The target is the nascent polypeptide-associated complex protein from Thermoprotei.

Target sequence: MPSANPRELKRMMKRMGIDVKELSNVKSVIIELEGKEIVLSSPQVTIMKIQGQKVYQIIARSERVVDTEEMMVEEMAFSDEDVAFVMEQTGVSREKAIIALKEAGGDIAKAILKLTSGG

Starting minibinder sequence: SEDEEEFKRILKEMLSNPEKLSIEDLALLLAGLVAFNILKGRDVKPKKVEIERYRIRNDDDGREVVVNIVVRESDEFEKEEDKVRVRIVKEE

Backbone model:
């Protein structure tokens, strides 16, 4: 008795002129919206072309929504020179300096204070 | 048409037992539903982003959530605040 299955669906879509491409090795997908970003980890991504229209379908088990304001703080945080300065002033490793700067939102003085006062 | 009816039948049959579908098969089913609606012209109000959250009950505690995000590239989005961009980051 015939029953519908994924292979049958994929064949029918192709017959209807729908171009379907499943992407492999996708680490993440970032969807940029007004005022926020949606970050999807280890997603399954399908790109379709339907009557000249390009459609992305993204399936993920987890998502993270990042407000643009929060994202800009991360981007504006610091440079390699800032990291080197924190390392010089505190004597910590580069990795620890980076973590402290991230936690301080790029504020060098705050990062140094956290590292020197334990706070 | 006959192809349209068969397409619809396939979609309906897969929808009858969504819990038996792997995440890959569910993704394909959802893709088919979007495509069917586009082909029939029933999507009279196209949306840039449709976020649909499906709960797959293949998990004992029911906490697994499948987020289905559909992004359409369209000229109908006039304002910059309506702009949507998709970036795909691949593994090395």
């Amino acid at each position: 008795m015939p029953s519908a299955n994924p292979r049958e669906l994929k064949r029918m879509m192709k017959r209807m002129g729908i171009d379907v491409k499943e992407l492999s090795n996708v680490k993440s997908v970032i969807i940029e919206l007004e005022g926020k970003e949606i970050v999807l980890s280890s997603p399954q991504v399908t790109i379709m072309k339907i009557q000249g229209q390009k459609v992305y379908q993204i399936i993920a088990r987890s998502e993270r929504v990042v407000d643009t304001e929060e994202m800009m703080v991360e981007e504006m945080a610091f440079s390699d020179e800032d990291v080197a300065f924190v390392m010089e002033q505190t004597g910590v490793s580069r990795e620890k300096a980076i973590i402290a700067l991230k936690e301080a939102g790029g504020d060098i003085a705050k990062a140094i204070l956290k590292l020197t006062s334990g706070g | 048409s006959e192809d349209e009816e068969e397409f619809k039948r396939i979609l309906k049959e897969m929808l009858s037992n969504p819990e038996k579908l792997s995440i890959e098969d569910l993704a394909l089913l959802l893709a088919g539903l979007v495509a069917f609606n586009i082909l029939k012209g029933r999507d009279v109000k196209p949306k840039k982003v449709e976020i649909e959250r499906y709960r797959i009950r293949n998990d004992d505690d029911g906490r697994e959530v499948v987020v289905n995000i559909v992004v359409r590239e369209s000229d109908e989005f006039e304002k910059e605040e309506d702009k949507v961009r998709v970036r795909i980051v691949k593994e090395e």

All structures and effects on binding described here are computed, and none has been measured.

Design 1 applies I69K, V71G and R85M to the starting binder, the first template. In binder strand 2, I69 rests on target I31 and L40, and I69 and V71 form backbone hydrogen bonds with target I58 and Y56. R85, in strand 3, bonds likewise with target E32. The design ranks worse. M85 keeps its backbone bond, but the binder moves, K69 forms a salt bridge with target E63, and G71 has no lasting contact. A charge in a hydrophobic site and a flexible glycine probably unsettle the strand pairing.

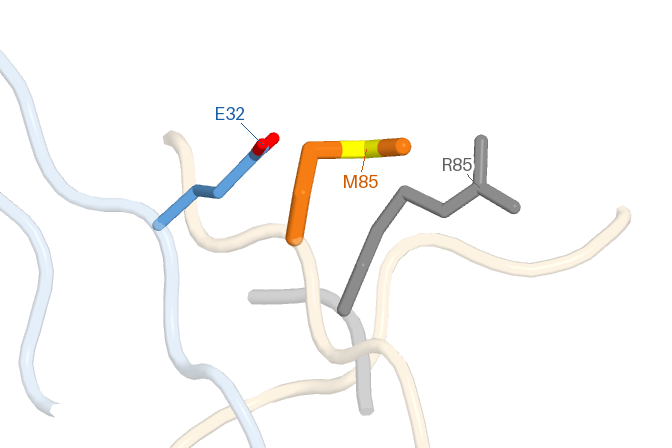
R85M beside target E32, with the old side chain gray, the new one orange and target residues blue. Here and below, any dashes link polar atoms that lie close in one sampled model; only those that persist from model to model count as bonds in the text.

Design 2 makes L30F and L39F in binder helix 2. L30 grazes target Q57 and I59, while L39 lies against target M16, I18, I50 and Q51. Predicted affinity falls. F30 remains marginal, and F39 loses target I18 and I50, suggesting that a rigid ring fits here less well than leucine.

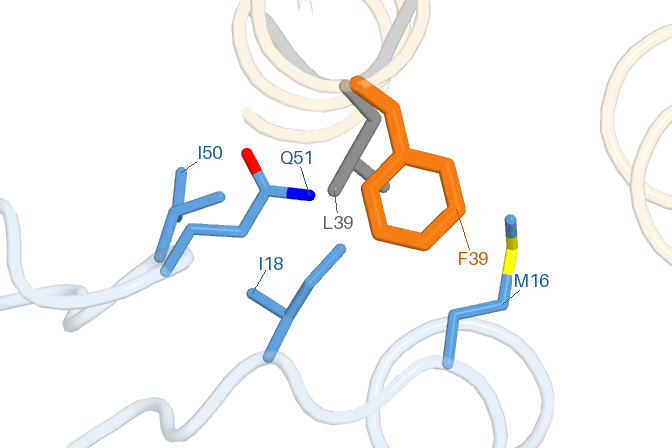
L39F with target M16, I18, I50 and Q51.

Design 3 alters strand 2 with V65T, V71S and R72A. V65 skims target A60 and R61, V71 pairs with target Y56, and R72 hydrogen-bonds to target Q53 and leans on V55. This combination ranks far worse. The strand slips, so that binder V66 and N68 now pair with target Y56, while S71 and A72 hardly reach the target. Smaller side chains may no longer hold the original register.

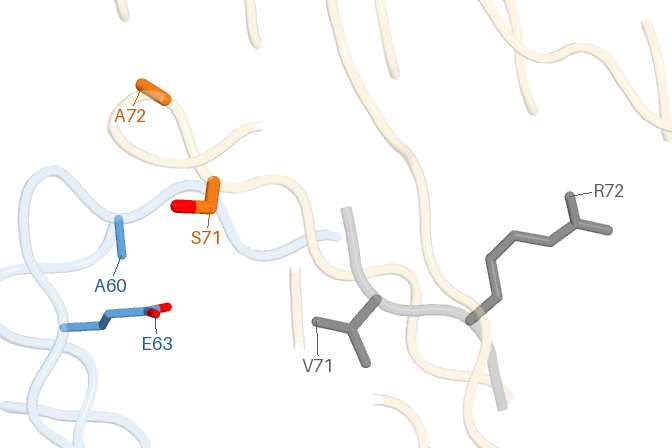
V71S and R72A near target A60 and E63, with the old binder laid onto the new pose.

Design 4 combines I10T and N68L. I10, in helix 1, sits against target E8, L9 and M12, and N68, in strand 2, brushes target Q57, I58 and I59. The result ranks worse than the template. T10 trades target E8 for A4, L68 meets target Q57, and binder R9 loses its salt bridge. The smaller, more polar threonine may seat helix 1 less snugly.

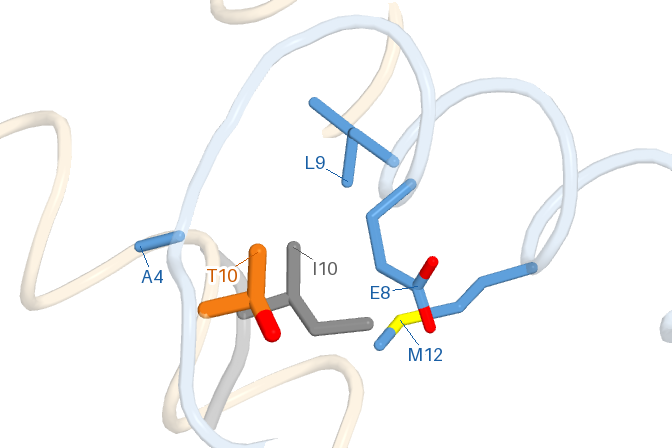
I10T with target A4, E8, L9 and M12.

Design 5 carries R9M and I69F. R9, in helix 1, forms a salt bridge with target E8, and I69 covers target I31 and L40. Predicted affinity is essentially unchanged. M9 makes no stable contact, while F69 lies on target I31 and I58. The salt bridge seems dispensable, and position 69 appears to accept another hydrophobic shape.

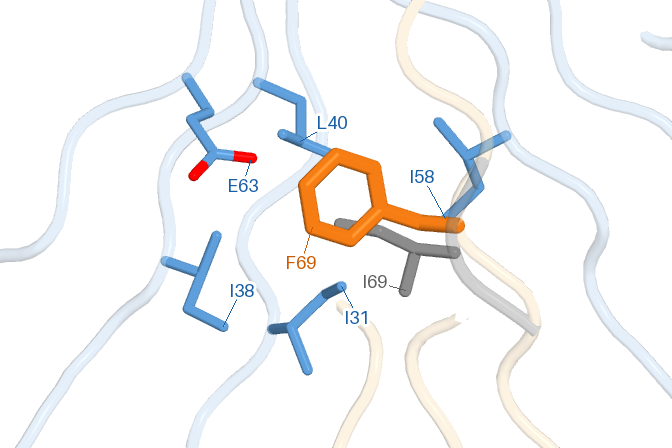
I69F among target I31, I38, L40, I58 and E63.

Design 6 introduces R87N and K90E in strand 3. R87 pairs with the backbone of target I30 and forms a salt bridge with target E32, whereas K90 only skirts target S24 to K27. The ranking holds about level. N87 keeps the backbone pairing and hydrogen-bonds to target E32, which may substitute for the salt bridge. E90 stays peripheral.

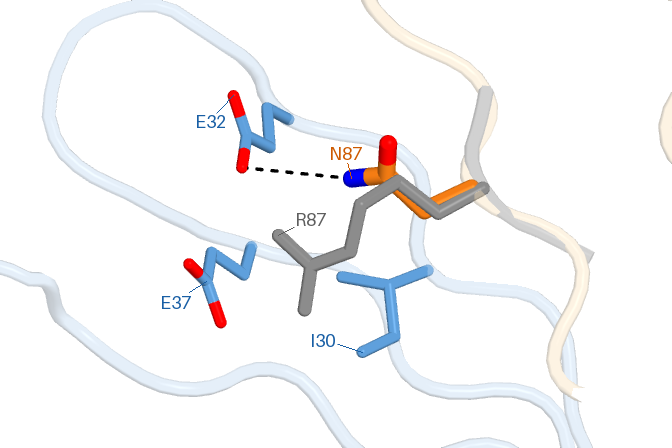
R87N with target I30, E32 and E37.

Design 7 makes A31L, V65I and I69V. A31, in helix 2, touches target M48, V65 skims target A60 and R61, and I69 covers target I31 and L40. The design ranks better and becomes the template. L31 reaches target V20 and Q57 as well as M48, and binder A35 also meets that methionine. I65 stays marginal, and V69 rests on target I31 and I58 with its backbone bond intact. Leucine filling hydrophobic space that alanine left open is a plausible cause, although no edit is tested alone.

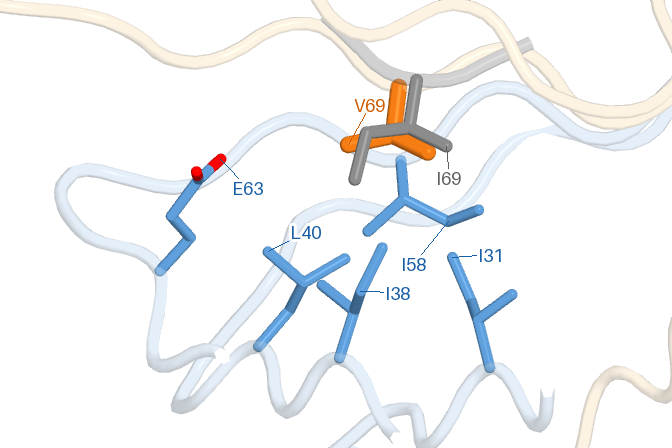
I69V among target I31, I38, L40, I58 and E63.

Design 8 tests F7K, V69P and R87D. F7, in helix 1, nestles among target L9, M12, M13, M16 and I18, while V69 and R87 pair with the backbones of target I58 and I30. It ranks far worse, and the binder cannot be placed reliably. Each edit could contribute: lysine brings charge to a hydrophobic patch, proline lacks the amide hydrogen used in strand pairing, and aspartate may repel target E32.

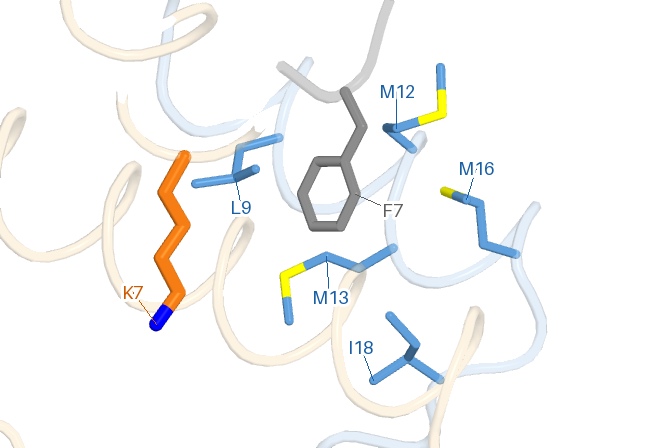
F7K near target L9, M12, M13, M16 and I18, with the variant laid onto the earlier design's pose.

Design 9 comprises E13K, M14R and V69E. In helix 1, E13 touches target A4 and M14 lies on target P6 and L9, while V69 covers target I31 and I58. Predicted affinity falls sharply. K13 and R14 merely graze target S3 and A4, and E69 pairs with target Y56 instead of I58. Charges at the hydrophobic positions 14 and 69 are the likely problem, in line with design 1.

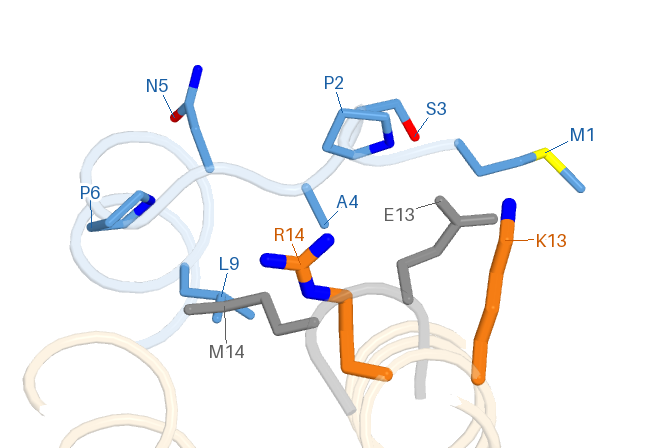
M14R and E13K beside target M1 to P6 and L9.

Design 10 pairs L11Y with L28E. L11, in helix 1, touches target L9, and L28, in helix 2, lies against target P6, L9 and K10. This pair ranks worse. Y11 has no persistent contact, E28 hydrogen-bonds to the backbone of target K10 but gives up P6, and binder F7 loses target M13 and M16. The new polar bond probably cannot repay the weaker hydrophobic packing.

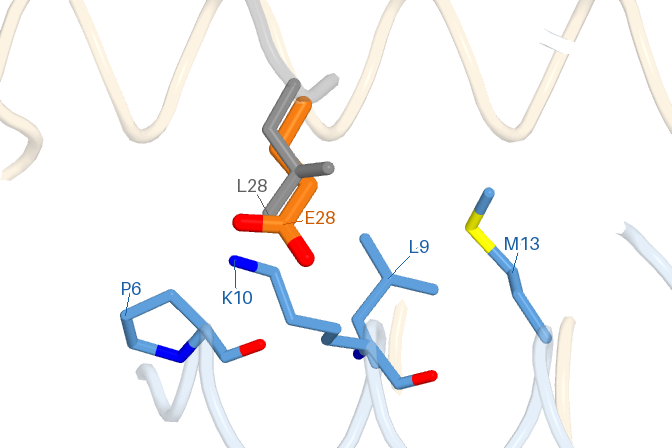
L28E with target P6, L9, K10 and M13.

Design 11 makes G62K and K90R. G62, in strand 2, has no regular contact with the target, and K90 skirts target S24 to K27. Predicted affinity rises, and this design becomes the template. R90 hydrogen-bonds to target S24, including its backbone, plausibly because the guanidinium group offers more reach and more donors than lysine. K62 stays clear of the target, but replacing glycine could steady the strand, so the credit cannot be assigned.

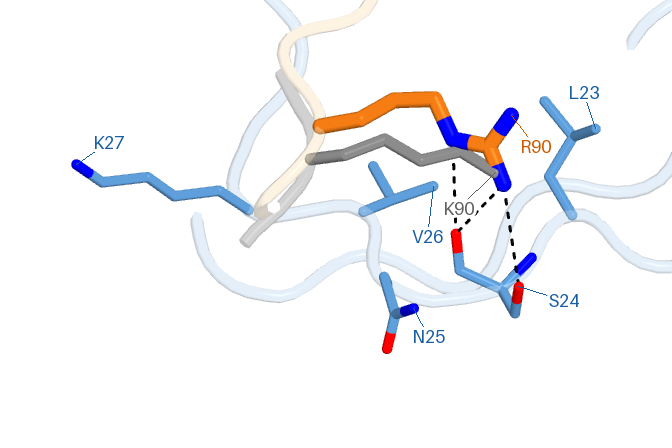
K90R alongside target L23, S24, N25, V26 and K27.

Design 12 carries V84Y and V89I. V84, in a loop, touches target L33, and V89, in strand 3, pairs with the backbones of target K27 and S28. It ranks about level with the template. Y84 still meets target L33, and I89 keeps the pairing while its side chain exchanges target K27 for I30. Both positions seem to have room for more bulk without profiting from it.

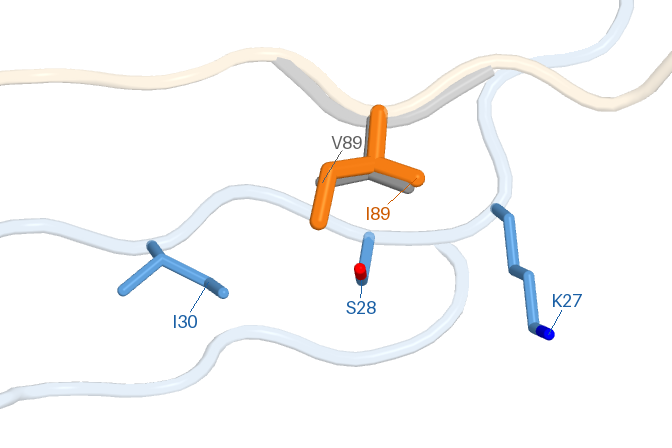
V89I with target K27, S28 and I30.

Design 13 combines M14L, I38P and E92M. M14 lies on target P6 and L9, I38 in helix 2 rests on target I50, and the terminal E92 brushes target N25. A large fall in predicted affinity follows. The binder repositions, L14 meets target N5 instead, and neither P38 nor M92 holds a contact. Proline probably distorts helix 2, although the branched leucine may also fit less well than methionine.

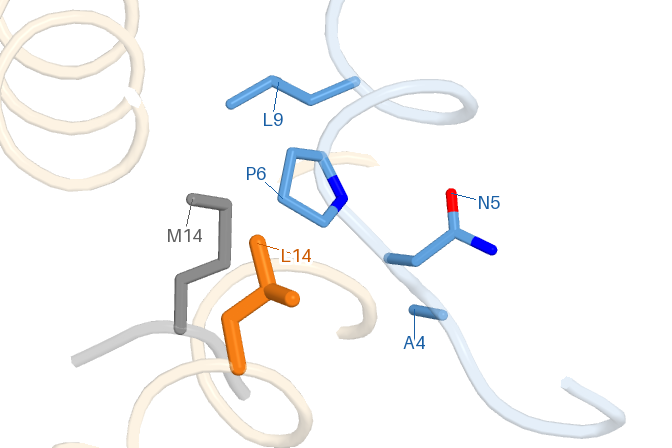
M14L near target A4, N5, P6 and L9.

Design 14 changes helix 1 with F7L and E13D. F7 contacts target L9, M12, M13 and M16, and E13 hydrogen-bonds to target S3 and touches A4. The design ranks worse. L7 retains only target M12 and M16, and D13 loses the bond to target S3. Both replacements preserve the general chemistry but appear too short to reach all the original partners.

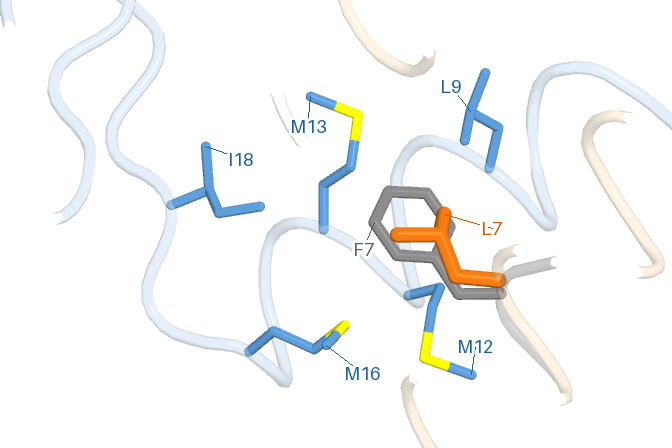
F7L with target L9, M12, M13, M16 and I18.

Design 15 applies I10M, I38Y and R87W. I10 sits against target E8, L9 and M12, I38 rests on target I50, and R87 pairs with target I30 and forms a salt bridge with E32. The ranking is far worse. M10 keeps the same partners, Y38 adds target Q53, and W87 retains the pairing and hydrogen-bonds to target E32. Binder L31 and L39 lose target M13 and M16, respectively, which may reflect crowding, but the contacts do not explain so large a drop.

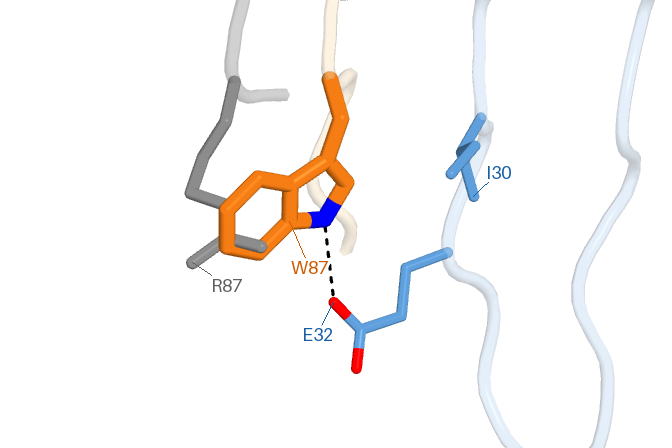
R87W with target I30 and E32.

Design 16 introduces R9E, V71I and E91R. R9 forms a salt bridge with target E8, V71 pairs with target Y56, and E91, after strand 3, bonds to the backbone of target N25 and touches K27. Predicted affinity hardly moves. E9 makes no lasting contact, again suggesting that this salt bridge matters little. I71 and R91 keep their backbone bonds, and I71 also leans on target Y56. Unlike glycine or serine, isoleucine shares valine's branched, strand-favoring shape, which may preserve the register.

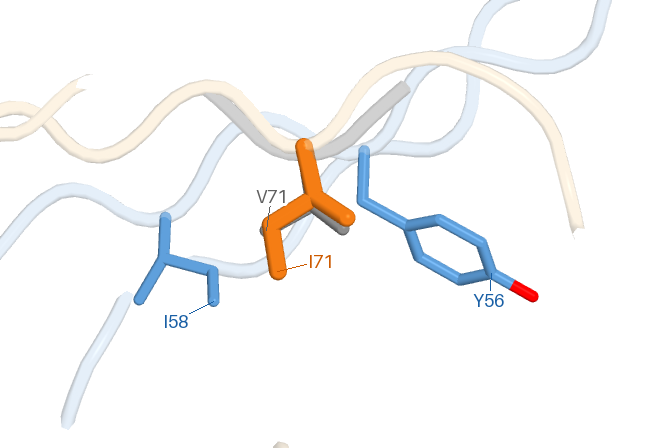
V71I with target Y56 and I58, with the old binder laid onto the new pose.

Design 17 alters helix 2 with E24P, A27Q and L30A. E24 and L30 graze target Q44 and Q57, respectively, while A27 touches target I59 and hydrogen-bonds through its backbone to target Q57. It ranks worse than the template. P24 has no stable contact, and Q27 and A30 keep the earlier ones. Binder I23, V67 and N68 lose contacts with target R61, A60 and I59, respectively, so the edits may disturb how the helix and strand 2 sit together.

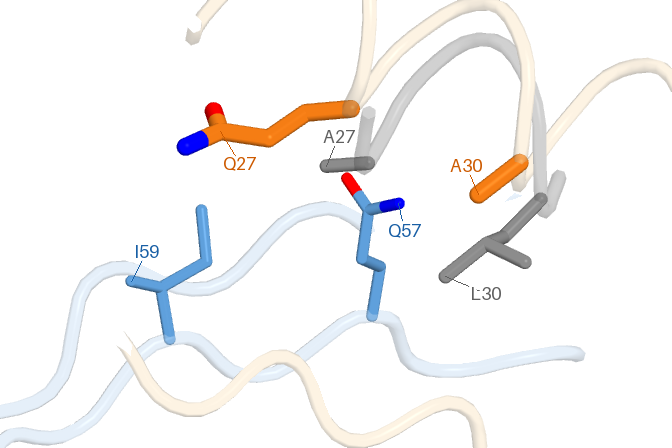
A27Q and L30A beside target Q57 and I59.

The best design overall is design 11, which carries A31L, G62K, V65I, I69V and K90R. It ranks far better than the starting binder, and its interface is predicted with confidence.

Final sequence: SEDEEEFKRILKEMLSNPEKLSIEDLALLLLGLVAFNILKGRDVKPKKVEIERYRIRNDDDKREIVVNVVVRESDEFEKEEDKVRVRIVREE

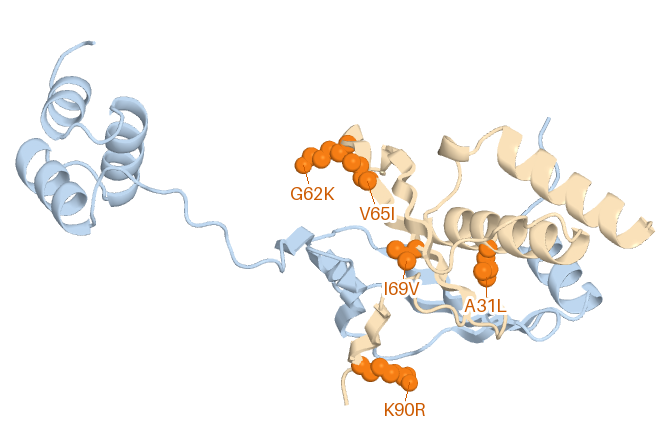
The final complex, with the target pale blue, the binder pale orange and side chains that differ from the start as orange spheres.

The predictions favor a binder that combines hydrophobic helices with strand pairing, although the edits come in groups and the preferences at single positions are inferred. In helix 1, they favor a large aromatic residue at position 7 and nonpolar I10, L11 and M14 against the target's surface from P6 to M16. In helix 2, they favor aliphatic L28, L31, I38 and L39, with L31 reaching target M13, V20 and M48.

Binder strand 2 does best in register with target K54 to A60, with a hydrophobic residue at 69 and valine or isoleucine at 71. Strand 3 pairs with target K27 to E32, and the favored residues are arginine or asparagine at 87, facing target E32, and arginine at 90, reaching target S24. Binder positions 9, 84, 89 and 91 tolerate the changes tried. The predictions disfavor charges at hydrophobic positions 7, 14, 28 and 69, proline in the contacting helices or strands, glycine or serine at 71, and aromatic replacements at 38 and 39.